A glutamine on a helix of the target hydrogen-bonds to the binder's backbone just where an opening loop turns into the first helix. The target is a DUF1795 domain-containing protein from Betaproteobacteria, and the binder is a 64-residue minibinder whose first helix lies across the target's strands. All structures and binding outcomes described here are computed, and none has been measured.

Target sequence: MHNDTDRIHFHEGSIALPPGFEDRTTNLFVPTDPATQPNLSVARDWLKDGEALAAYVDRQLGVLKARMPGHRLLSRQAEQLGPDARVLDGERIDATYRSGSQTIRQRQAVFVVAPRRALIFTASSPAALDEAFEAFWRAWLGGYRSPDSPQDSSPNHPD

Starting binder: MRKSGFGFFISVMISLMLQELQEFLREKKEKGEPITERDIRELLEKFAKKMIEILEAELEEERQ

The predicted pose of the binder on its target:
């Protein structure tokens, strides 16, 4: 199945990716009140052939430790994406970074959503990741729907 | 071919650039101050440093 692997899809349509180009599509969501709300992003990546998700996260953490002096890993744990009836299992990290005199708190969660295809959700804030953030994060990840989700596109069997 | 990259690291760097930009804009808005040429140069320097880190990480991965 080669004919669709070279198209890049966005909400408004798709376009062919020229040979020799890498797709680094990232969705960036800017809060209306950055003093109280985090910046959000959704990024994409590929796992190596035969690479388990845990090994991918190990490798990513290695890059962060090597490249980000002042990076401090706070936690690594299991995480879930999507509604209760169709959760995907993945991994989550919490970390801090220094930016001048400011400490930036960041949560990243990664899920394999298709063969070798990682989807990475990131929230970043100068504020503490408190109980309000925890509720926000659960709601955000809980709102994920795959392209084939029956909730919004096909409530009943469409045949 | 589909190459594995540095999804976490790139996302971190982009998110940090966004944090820097948002803080800069917030401070200018609070103080009612214009954006100066010096401000733009300082912001671009911060972004250039982050972009250099991304490129160095990709070059290191290609050697391995």
């Amino acid at each position: 199945m080669h004919n669709d692997t070279d198209r890049i899809h966005f909400h408004e349509g798709s376009i062919a990716l020229p040979p020799g180009f890498e797709d680094r599509t990232t969705n960036l969501f800017v809060p209306t009140d950055p003093a109280t709300q985090p910046n959000l992003s959704v990024a994409r990546d590929w796992l190596k052939d035969g690479e388990a998700l845990a090994a991918y996260v190990d490798r990513q953490l290695g890059v962060l430790k090597a490249r980000m002096p002042g990076h401090r890993l706070l936690s690594r744990q299991a995480e879930q994406l999507g509604p209760d009836a169709r959760v995907l299992d993945g991994e989550r990290i919490d970390a801090t970074y220094r930016s001048g005199s400011q400490t930036i708190r960041q949560r990243q969660a990664v899920f394999v959503v298709a063969p070798r295809r990682a989807l990475i959700f990131t929230a970043s804030s100068p504020a503490a990741l408190d109980e309000a953030f925890e509720a926000f994060w659960r709601a955000w990840l809980g709102g994920y729907r795959s392209p084939d989700s029956p909730q919004d596109s096909s409530p009943n069997h469409p045949d | 071919m589909r190459k594995s990259g540095f999804g976490f690291f790139i996302s971190v760097m982009i998110s940090l650039m966004l944090q820097e930009l948002q803080e800069f804009l917030r401070e200018k808005k609070e103080k009612g101050e214009p954006i100066t040429e010096r401000d733009i140069r300082e912001l671009l320097e911060k972004f250039a440093k982050k972009m250099i880190e991304i490129l160095e990480a990709e070059l290191e991965e290609e050697r391995q």

Each round mutates the template, meaning the best binder so far.

Round 1 introduces Lys3→Leu/Glu53→Asp. Lys3, in the opening loop, only grazes the target's Glu22, Asp45 and Trp46, while Glu53, on the second helix, brushes its Arg67. Think of this pair as a predicted downgrade to binding. No reliable bound structure emerges, and such light original contacts do not explain why.

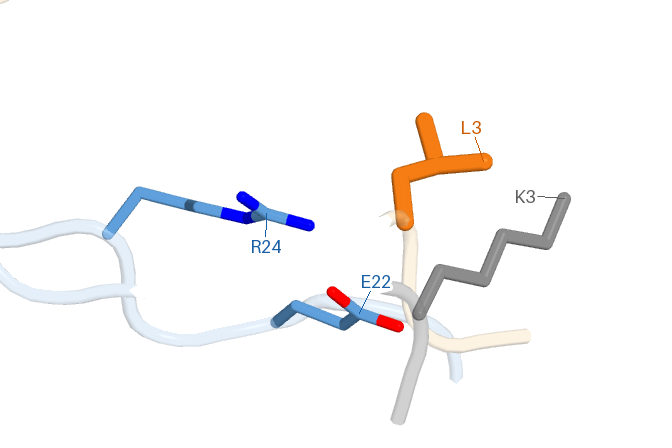
Lys3→Leu near target Glu22 and Arg24, with the old side chain in gray, the new one in orange and target residues in blue. Here and below, any dashes link polar atoms that lie close in one sampled model; the discussion ignores those that don't recur across predictions.

Round 2 tests Ser11→Ala on the first helix, where serine lightly meets the target's Ala43, Gln108, Ile120 and Thr122. In comparison to the template, the binder carrying alanine shows essentially no change in predicted affinity. Alanine engages the strands just as lightly, suggesting that the hydroxyl adds little. The template keeps Ser11.

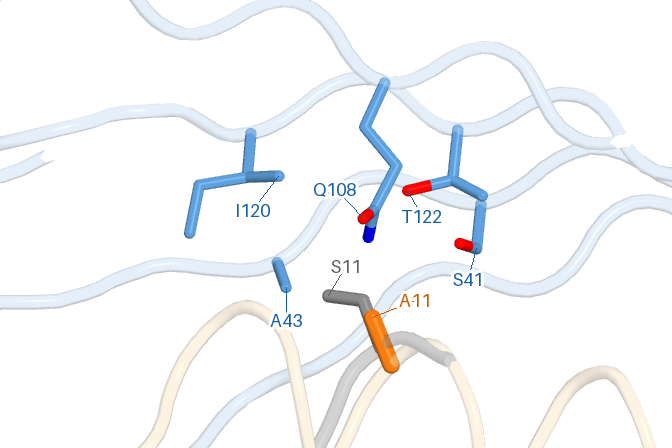
Ser11→Ala with target Ser41, Ala43, Gln108, Ile120 and Thr122.

Round 3 combines Phe6→His/Val12→Tyr/Glu61→Tyr. On the target, Phe6 rests against Val63, Val12 sits among Leu64, Tyr97 and Gln106, and Glu61 forms salt bridges with Lys48 and Arg59. This variant is predicted to lose affinity. It cannot be placed with confidence; tyrosine may crowd position 12, but the effects cannot be separated.

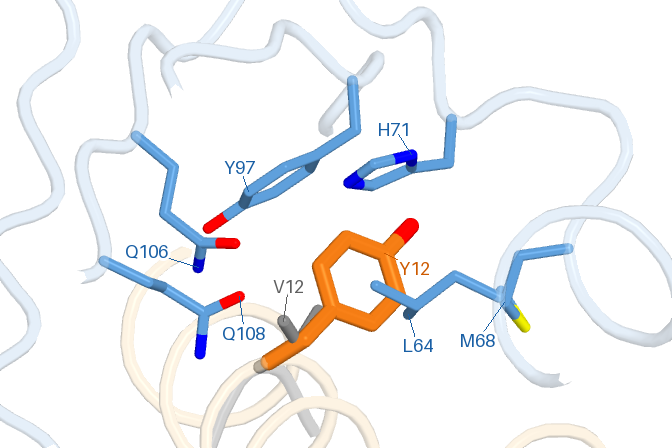
Val12→Tyr among target Leu64, Met68, Tyr97, Gln106 and Gln108.

Round 4 makes Ser4→Ile in the loop. The serine hydrogen-bonds to the target's Arg59 and Trp46 backbone and lies against Lys48. With isoleucine, the binder is expected to rank below the template. Its binding mode becomes uncertain, perhaps because a bulky, branched side chain suits this loop poorly.

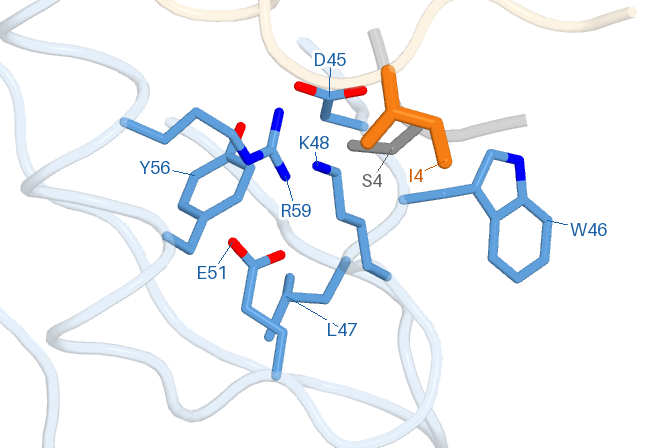
Ser4→Ile beside target Trp46, Leu47, Lys48 and Arg59.

Round 5 brings Ser15→Trp/Leu18→Phe/Glu56→Asp. Ser15 skims the target's strands around Ser41 and Thr122, Leu18 contacts its Leu28 and Asn39, and Glu56 pairs with its Arg67. Think of the combination as a downgrade to modelled binding. No convincing complex forms. The large rings may hold the helix off the strands, though no single mutation can be blamed.

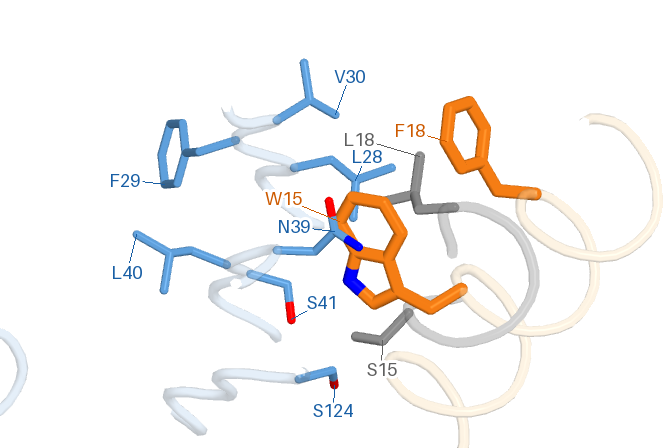
Ser15→Trp/Leu18→Phe with target Leu28, Val30, Asn39, Ser41 and Ser124.

Round 6 tries Phe8→Leu near the start of the first helix. The ring occupies a target pocket lined by Tyr56, Gln60, Leu64, Ile93, Gln108, Val110 and Ile120. Compared with the template, the binder carrying leucine shows a gain in computed affinity, and the mutation is carried forward. Leu8 packs less widely but keeps the backbone hydrogen bonds to Gln60 and Gln108 and adds one to Tyr56. Gln60 also trades the backbone of binder Gly7 for that of Phe9, so the smaller side chain may let the helix seat better.

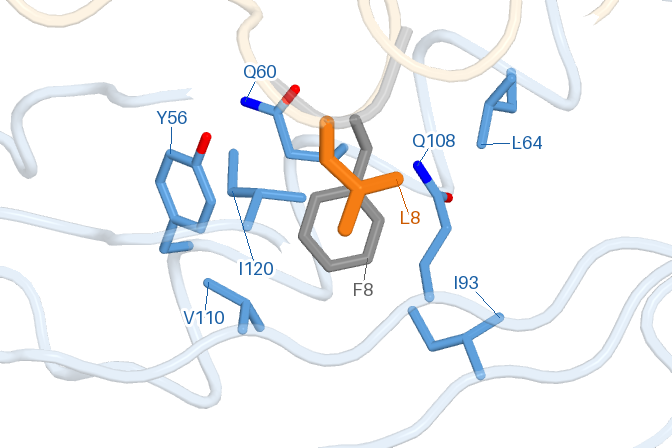
Phe8→Leu among target Tyr56, Gln60, Gln108, Val110 and Ile120.

Round 7 makes Arg2→Val in the loop, where arginine lies on the target's Trp46 and bonds through its backbone to Arg116. The valine variant keeps its predicted affinity and is not adopted. It retains the Trp46 contact without the hydrogen bond, which therefore seems dispensable.

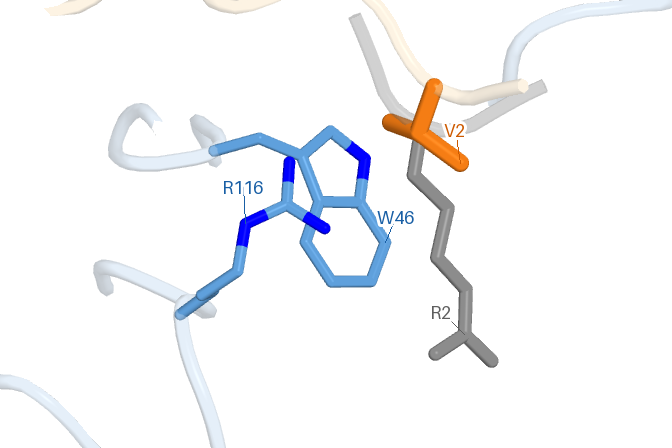
Arg2→Val beside target Trp46 and Arg116.

Round 8 introduces Ser15→His/Gln19→His/Glu20→Asp along the first helix. In the template, the Ser15 backbone bonds to target Asn39, Gln19 touches target Ile104 and Pro126, and Glu20 bonds to target Ser99. With these mutations, the binder is predicted to rank above the template, which it replaces. His15 spreads over the target's Asn39, Leu40, Thr122 and Ser124 and hydrogen-bonds to its Ser41. His19 bonds to Ser124, and Asp20 keeps the Ser99 bond. Histidine plausibly suits this polar surface by combining a compact ring with hydrogen bonding, although the gain belongs to the set.

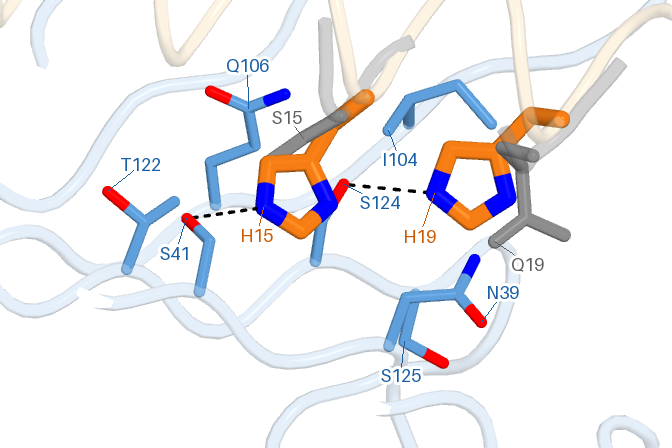
Ser15→His/Gln19→His with target Asn39, Ser41, Ile104, Thr122 and Ser124.

Round 9 pairs Phe6→Tyr/His19→Thr. The Phe6 backbone bonds to target Asp45, while His19 engages target Ile104, Ser124 and Ser125. Think of this pair as an expected downgrade to binding. Tyr6 leans on target Val63, and Thr19 reaches only Ile104. Losing the Ser124 bond is a plausible cause, but the tyrosine may contribute.

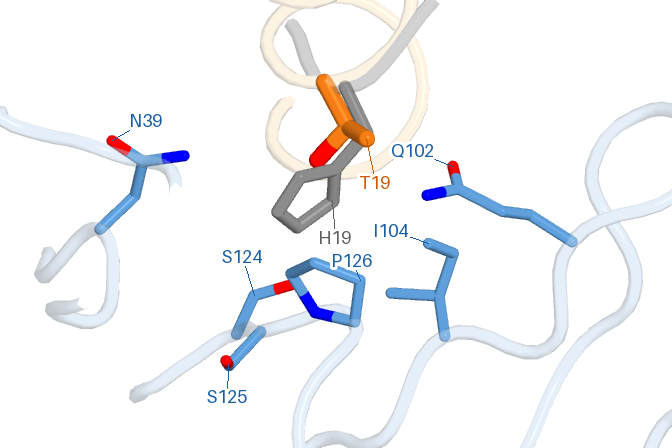
His19→Thr near target Asn39, Ile104, Ser124 and Ser125.

Round 10 tests Ser4→Pro/Gly7→Ala. By now Ser4 merely rests on target Lys48, and Gly7 bonds through its backbone to target Asp45. Relative to the template, the binder carrying both shows higher predicted affinity, and both are kept. Pro4 contacts the target's Leu47 as well as Lys48, and Ala7 adds packing against Asp45. Proline restricts a loop and alanine favors a helix, so either may help hold this segment in its bound shape.

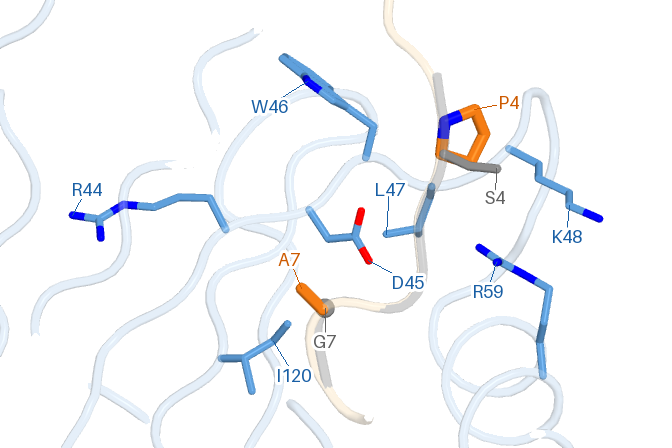
Ser4→Pro/Gly7→Ala with target Asp45, Leu47, Lys48 and Arg59.

Round 11 makes Phe9→Leu, replacing a ring that lies against Val63, Leu64 and Arg67 on the target's helix. This variant is predicted to lose a great deal of affinity. Leu9 keeps Val63 and Leu64 but exchanges Arg67 for target Met68, and the binder's loop loses contacts too. The flat aromatic face probably covers the helix and its arginine in a way leucine cannot.

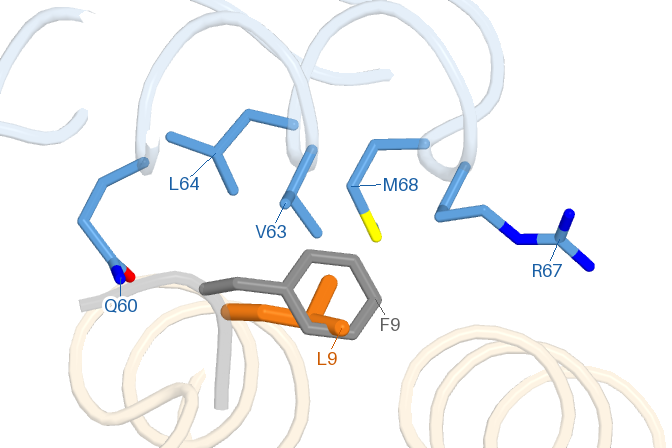
Phe9→Leu against target Val63, Leu64, Arg67 and Met68.

Round 12 tries Glu53→Ala, at a glutamate that now forms a salt bridge with target Arg67. With alanine, the binder is expected to rank alongside the template, which stays unchanged. Ala53 scarcely reaches the target's Arg67 and Met68. The bridge apparently adds little, as is common for charge pairs exposed to water.

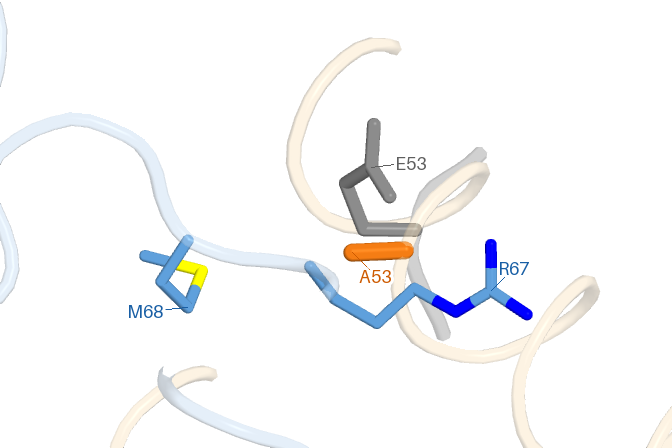
Glu53→Ala near target Arg67 and Met68.

Round 13 makes Phe6→Val at the end of the loop, where the contact is a backbone hydrogen bond to target Asp45. Think of this mutation as a predicted upgrade to binding; it joins the template. Val6 makes the same bond, so the contacts do not explain the gain.

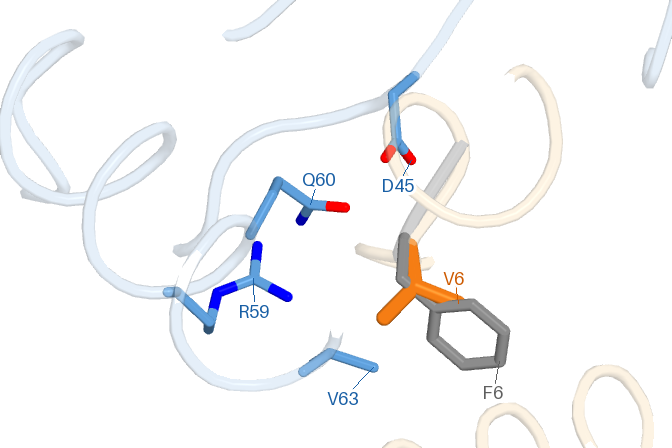
Phe6→Val with target Asp45, Arg59, Gln60 and Val63.

Round 14 introduces Val12→Ser/Leu16→Ser. Val12 contacts the target's Leu64, Tyr97 and Gln106, and Leu16 its Tyr97 and Ile104. In comparison to the template, the binder carrying both serines shows a gain in modelled affinity and becomes the new template. Ser12 hydrogen-bonds to target Gln106 and Gln108 and touches Met68. Ser16 stays on Tyr97 and bonds through its backbone to target Ser99, while binder His15 and His19 gain hydrogen bonds. Small polar side chains may let the helix settle closer, though neither serine is tested alone.

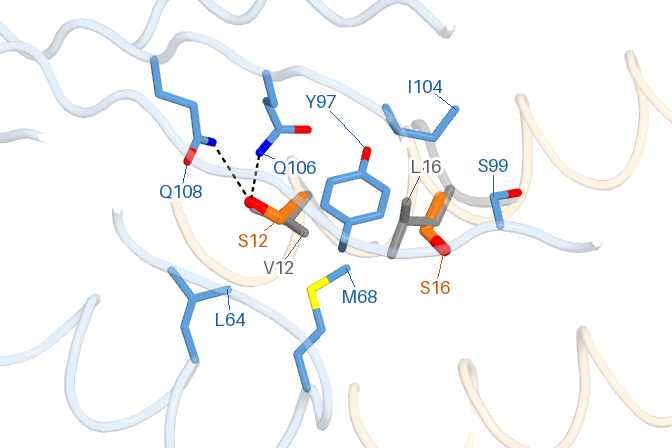
Val12→Ser/Leu16→Ser among target Met68, Tyr97, Ser99, Gln106 and Gln108.

Round 15 pairs Leu18→Val/Glu61→Ala. Leu18 touches the target's Val30 and Asn39, and Glu61 forms a salt bridge with its Arg59. The variant keeps its computed affinity and is not carried forward. Val18 shifts to target Leu28, and Ala61 has no lasting partner, suggesting that this bridge is also optional.

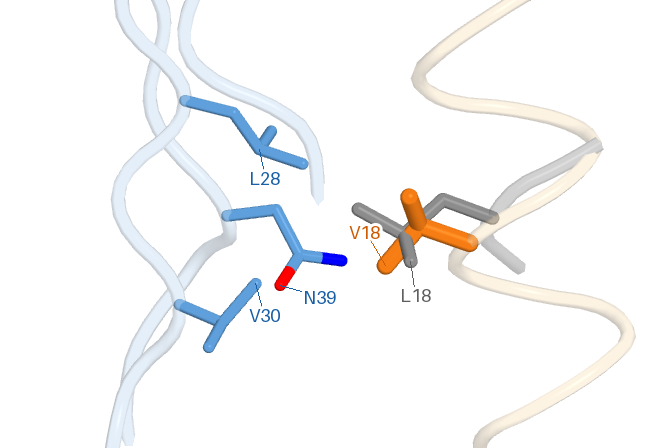
Leu18→Val beside target Leu28, Val30 and Asn39.

Round 16 tests Ser16→Thr/Gln22→Met. Ser16 engages target Tyr97 and Ser99, while Gln22 rests on target Pro34 and hydrogen-bonds to Asn39. With this pair, the binder is predicted to rank below the template. Both new residues still pack against the target, but their hydrogen bonds to Ser99 and Asn39 are gone, and either loss could account for the drop.

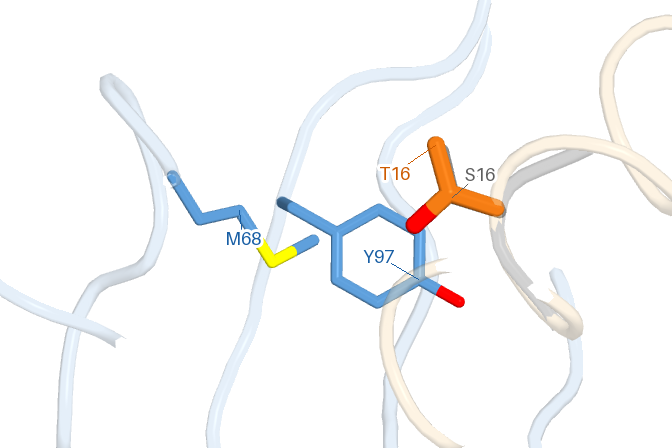
Ser16→Thr near target Met68 and Tyr97.

Round 17 makes His15→Ser. The histidine covers the target's strands from Asn39 to Ser41 and from Thr122 to Ser124, bonding to both serines. Think of this reversion as a downgrade to predicted binding. Ser15 makes only glancing contacts. The accompanying shifts elsewhere also appear, without penalty, in round 15, which points to the histidine's own packing and bonds as the likely loss.

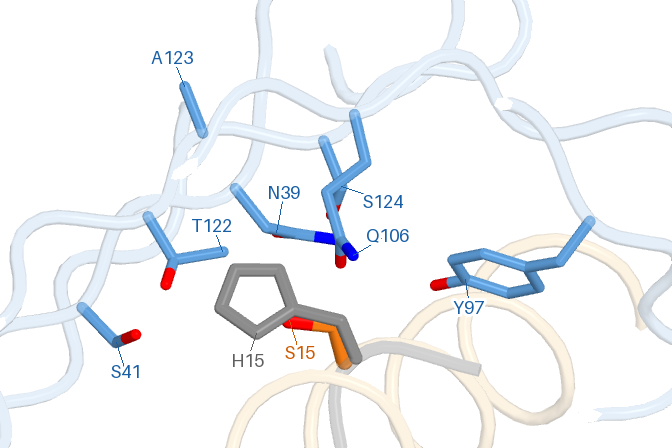
His15→Ser with target Asn39, Ser41, Thr122, Ala123 and Ser124.

Round 18 tries Ile14→Leu, where isoleucine leans on target Leu28. Compared with the template, the binder carrying leucine shows about the same predicted affinity. Leu14 finds no consistent partner, so that contact seems minor. Ile14 remains.

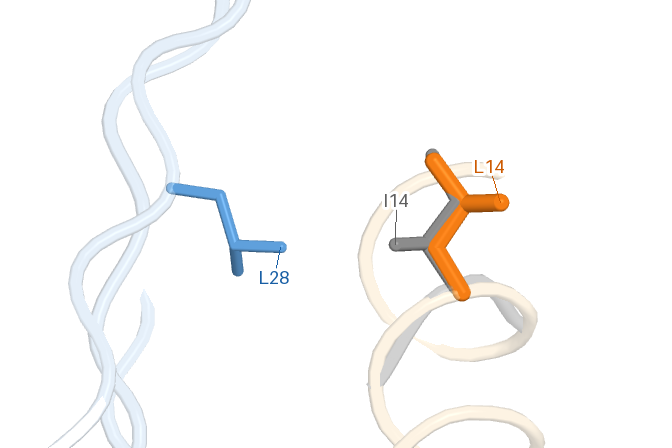
Ile14→Leu beside target Leu28.

Round 19 combines Leu8→Glu/Phe9→Lys/Glu23→Pro. On the target, Leu8 sits against Gln60, Gln108 and Ile120, Phe9 covers Val63, Leu64 and Arg67, and Glu23 bonds to Ser101 and touches Gln102. This variant is predicted to lose affinity heavily. No dependable bound arrangement is found. Charges in largely nonpolar surroundings, lysine beside Arg67 and proline within a helix are all plausible causes.

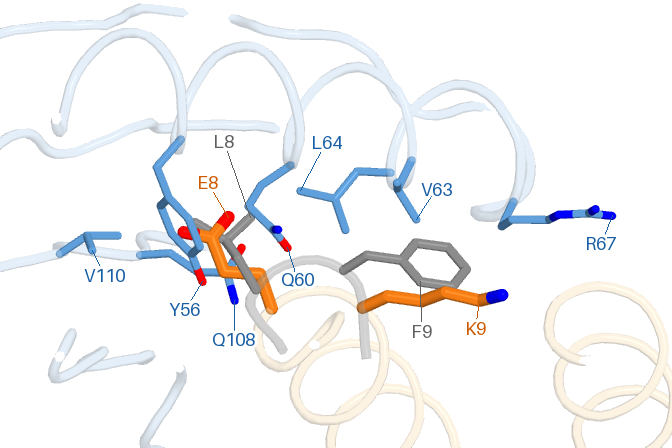
Leu8→Glu/Phe9→Lys among target Tyr56, Gln60, Val63, Leu64, Arg67 and Gln108.

The best design overall is the template from round 14, which is predicted to bind far better than the starting binder. It carries Ser4→Pro/Phe6→Val/Gly7→Ala/Phe8→Leu/Val12→Ser/Ser15→His/Leu16→Ser/Gln19→His/Glu20→Asp.

Final binder: MRKPGVALFISSMIHSMLHDLQEFLREKKEKGEPITERDIRELLEKFAKKMIEILEAELEEERQ

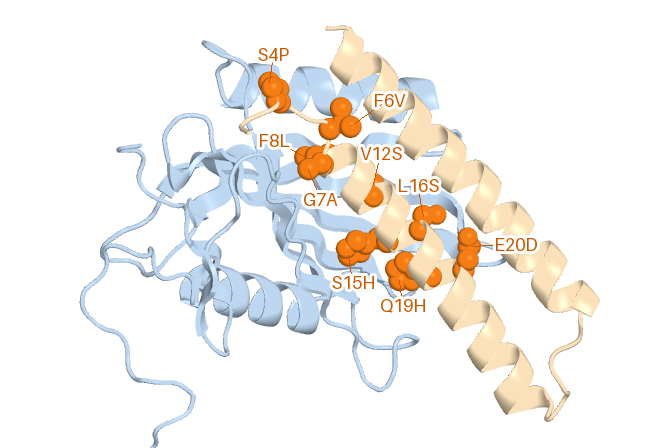
The whole final complex, with the target in pale blue, the binder in pale orange and side chains that differ from the start as orange spheres.

The predictions favor a binder whose backbone at positions 5 to 9 hydrogen-bonds to the target's Asp45, Arg59, Gln60 and Gln108. Around that anchor they prefer valine at 6 and leucine at 8 over phenylalanine, but strongly prefer phenylalanine over leucine at 9, against the target's helix. Proline at 4 and alanine at 7 are favored as a pair.

Across the target's strands and neighboring loops, the predictions favor polar side chains that fit closely. Histidine at 15 has the most direct support. Serines at 12 and 16, histidine at 19, aspartate at 20 and glutamine at 22 are supported only by combined mutations. Binder positions 2, 11, 14 and 18 tolerate the small or aliphatic replacements tried, and the salt bridges from 53 and 61 appear optional. Isoleucine at 4 is disfavored, as are combinations that put large aromatic rings at 12, 15 and 18, or charges at 8 and 9 together with proline at 23.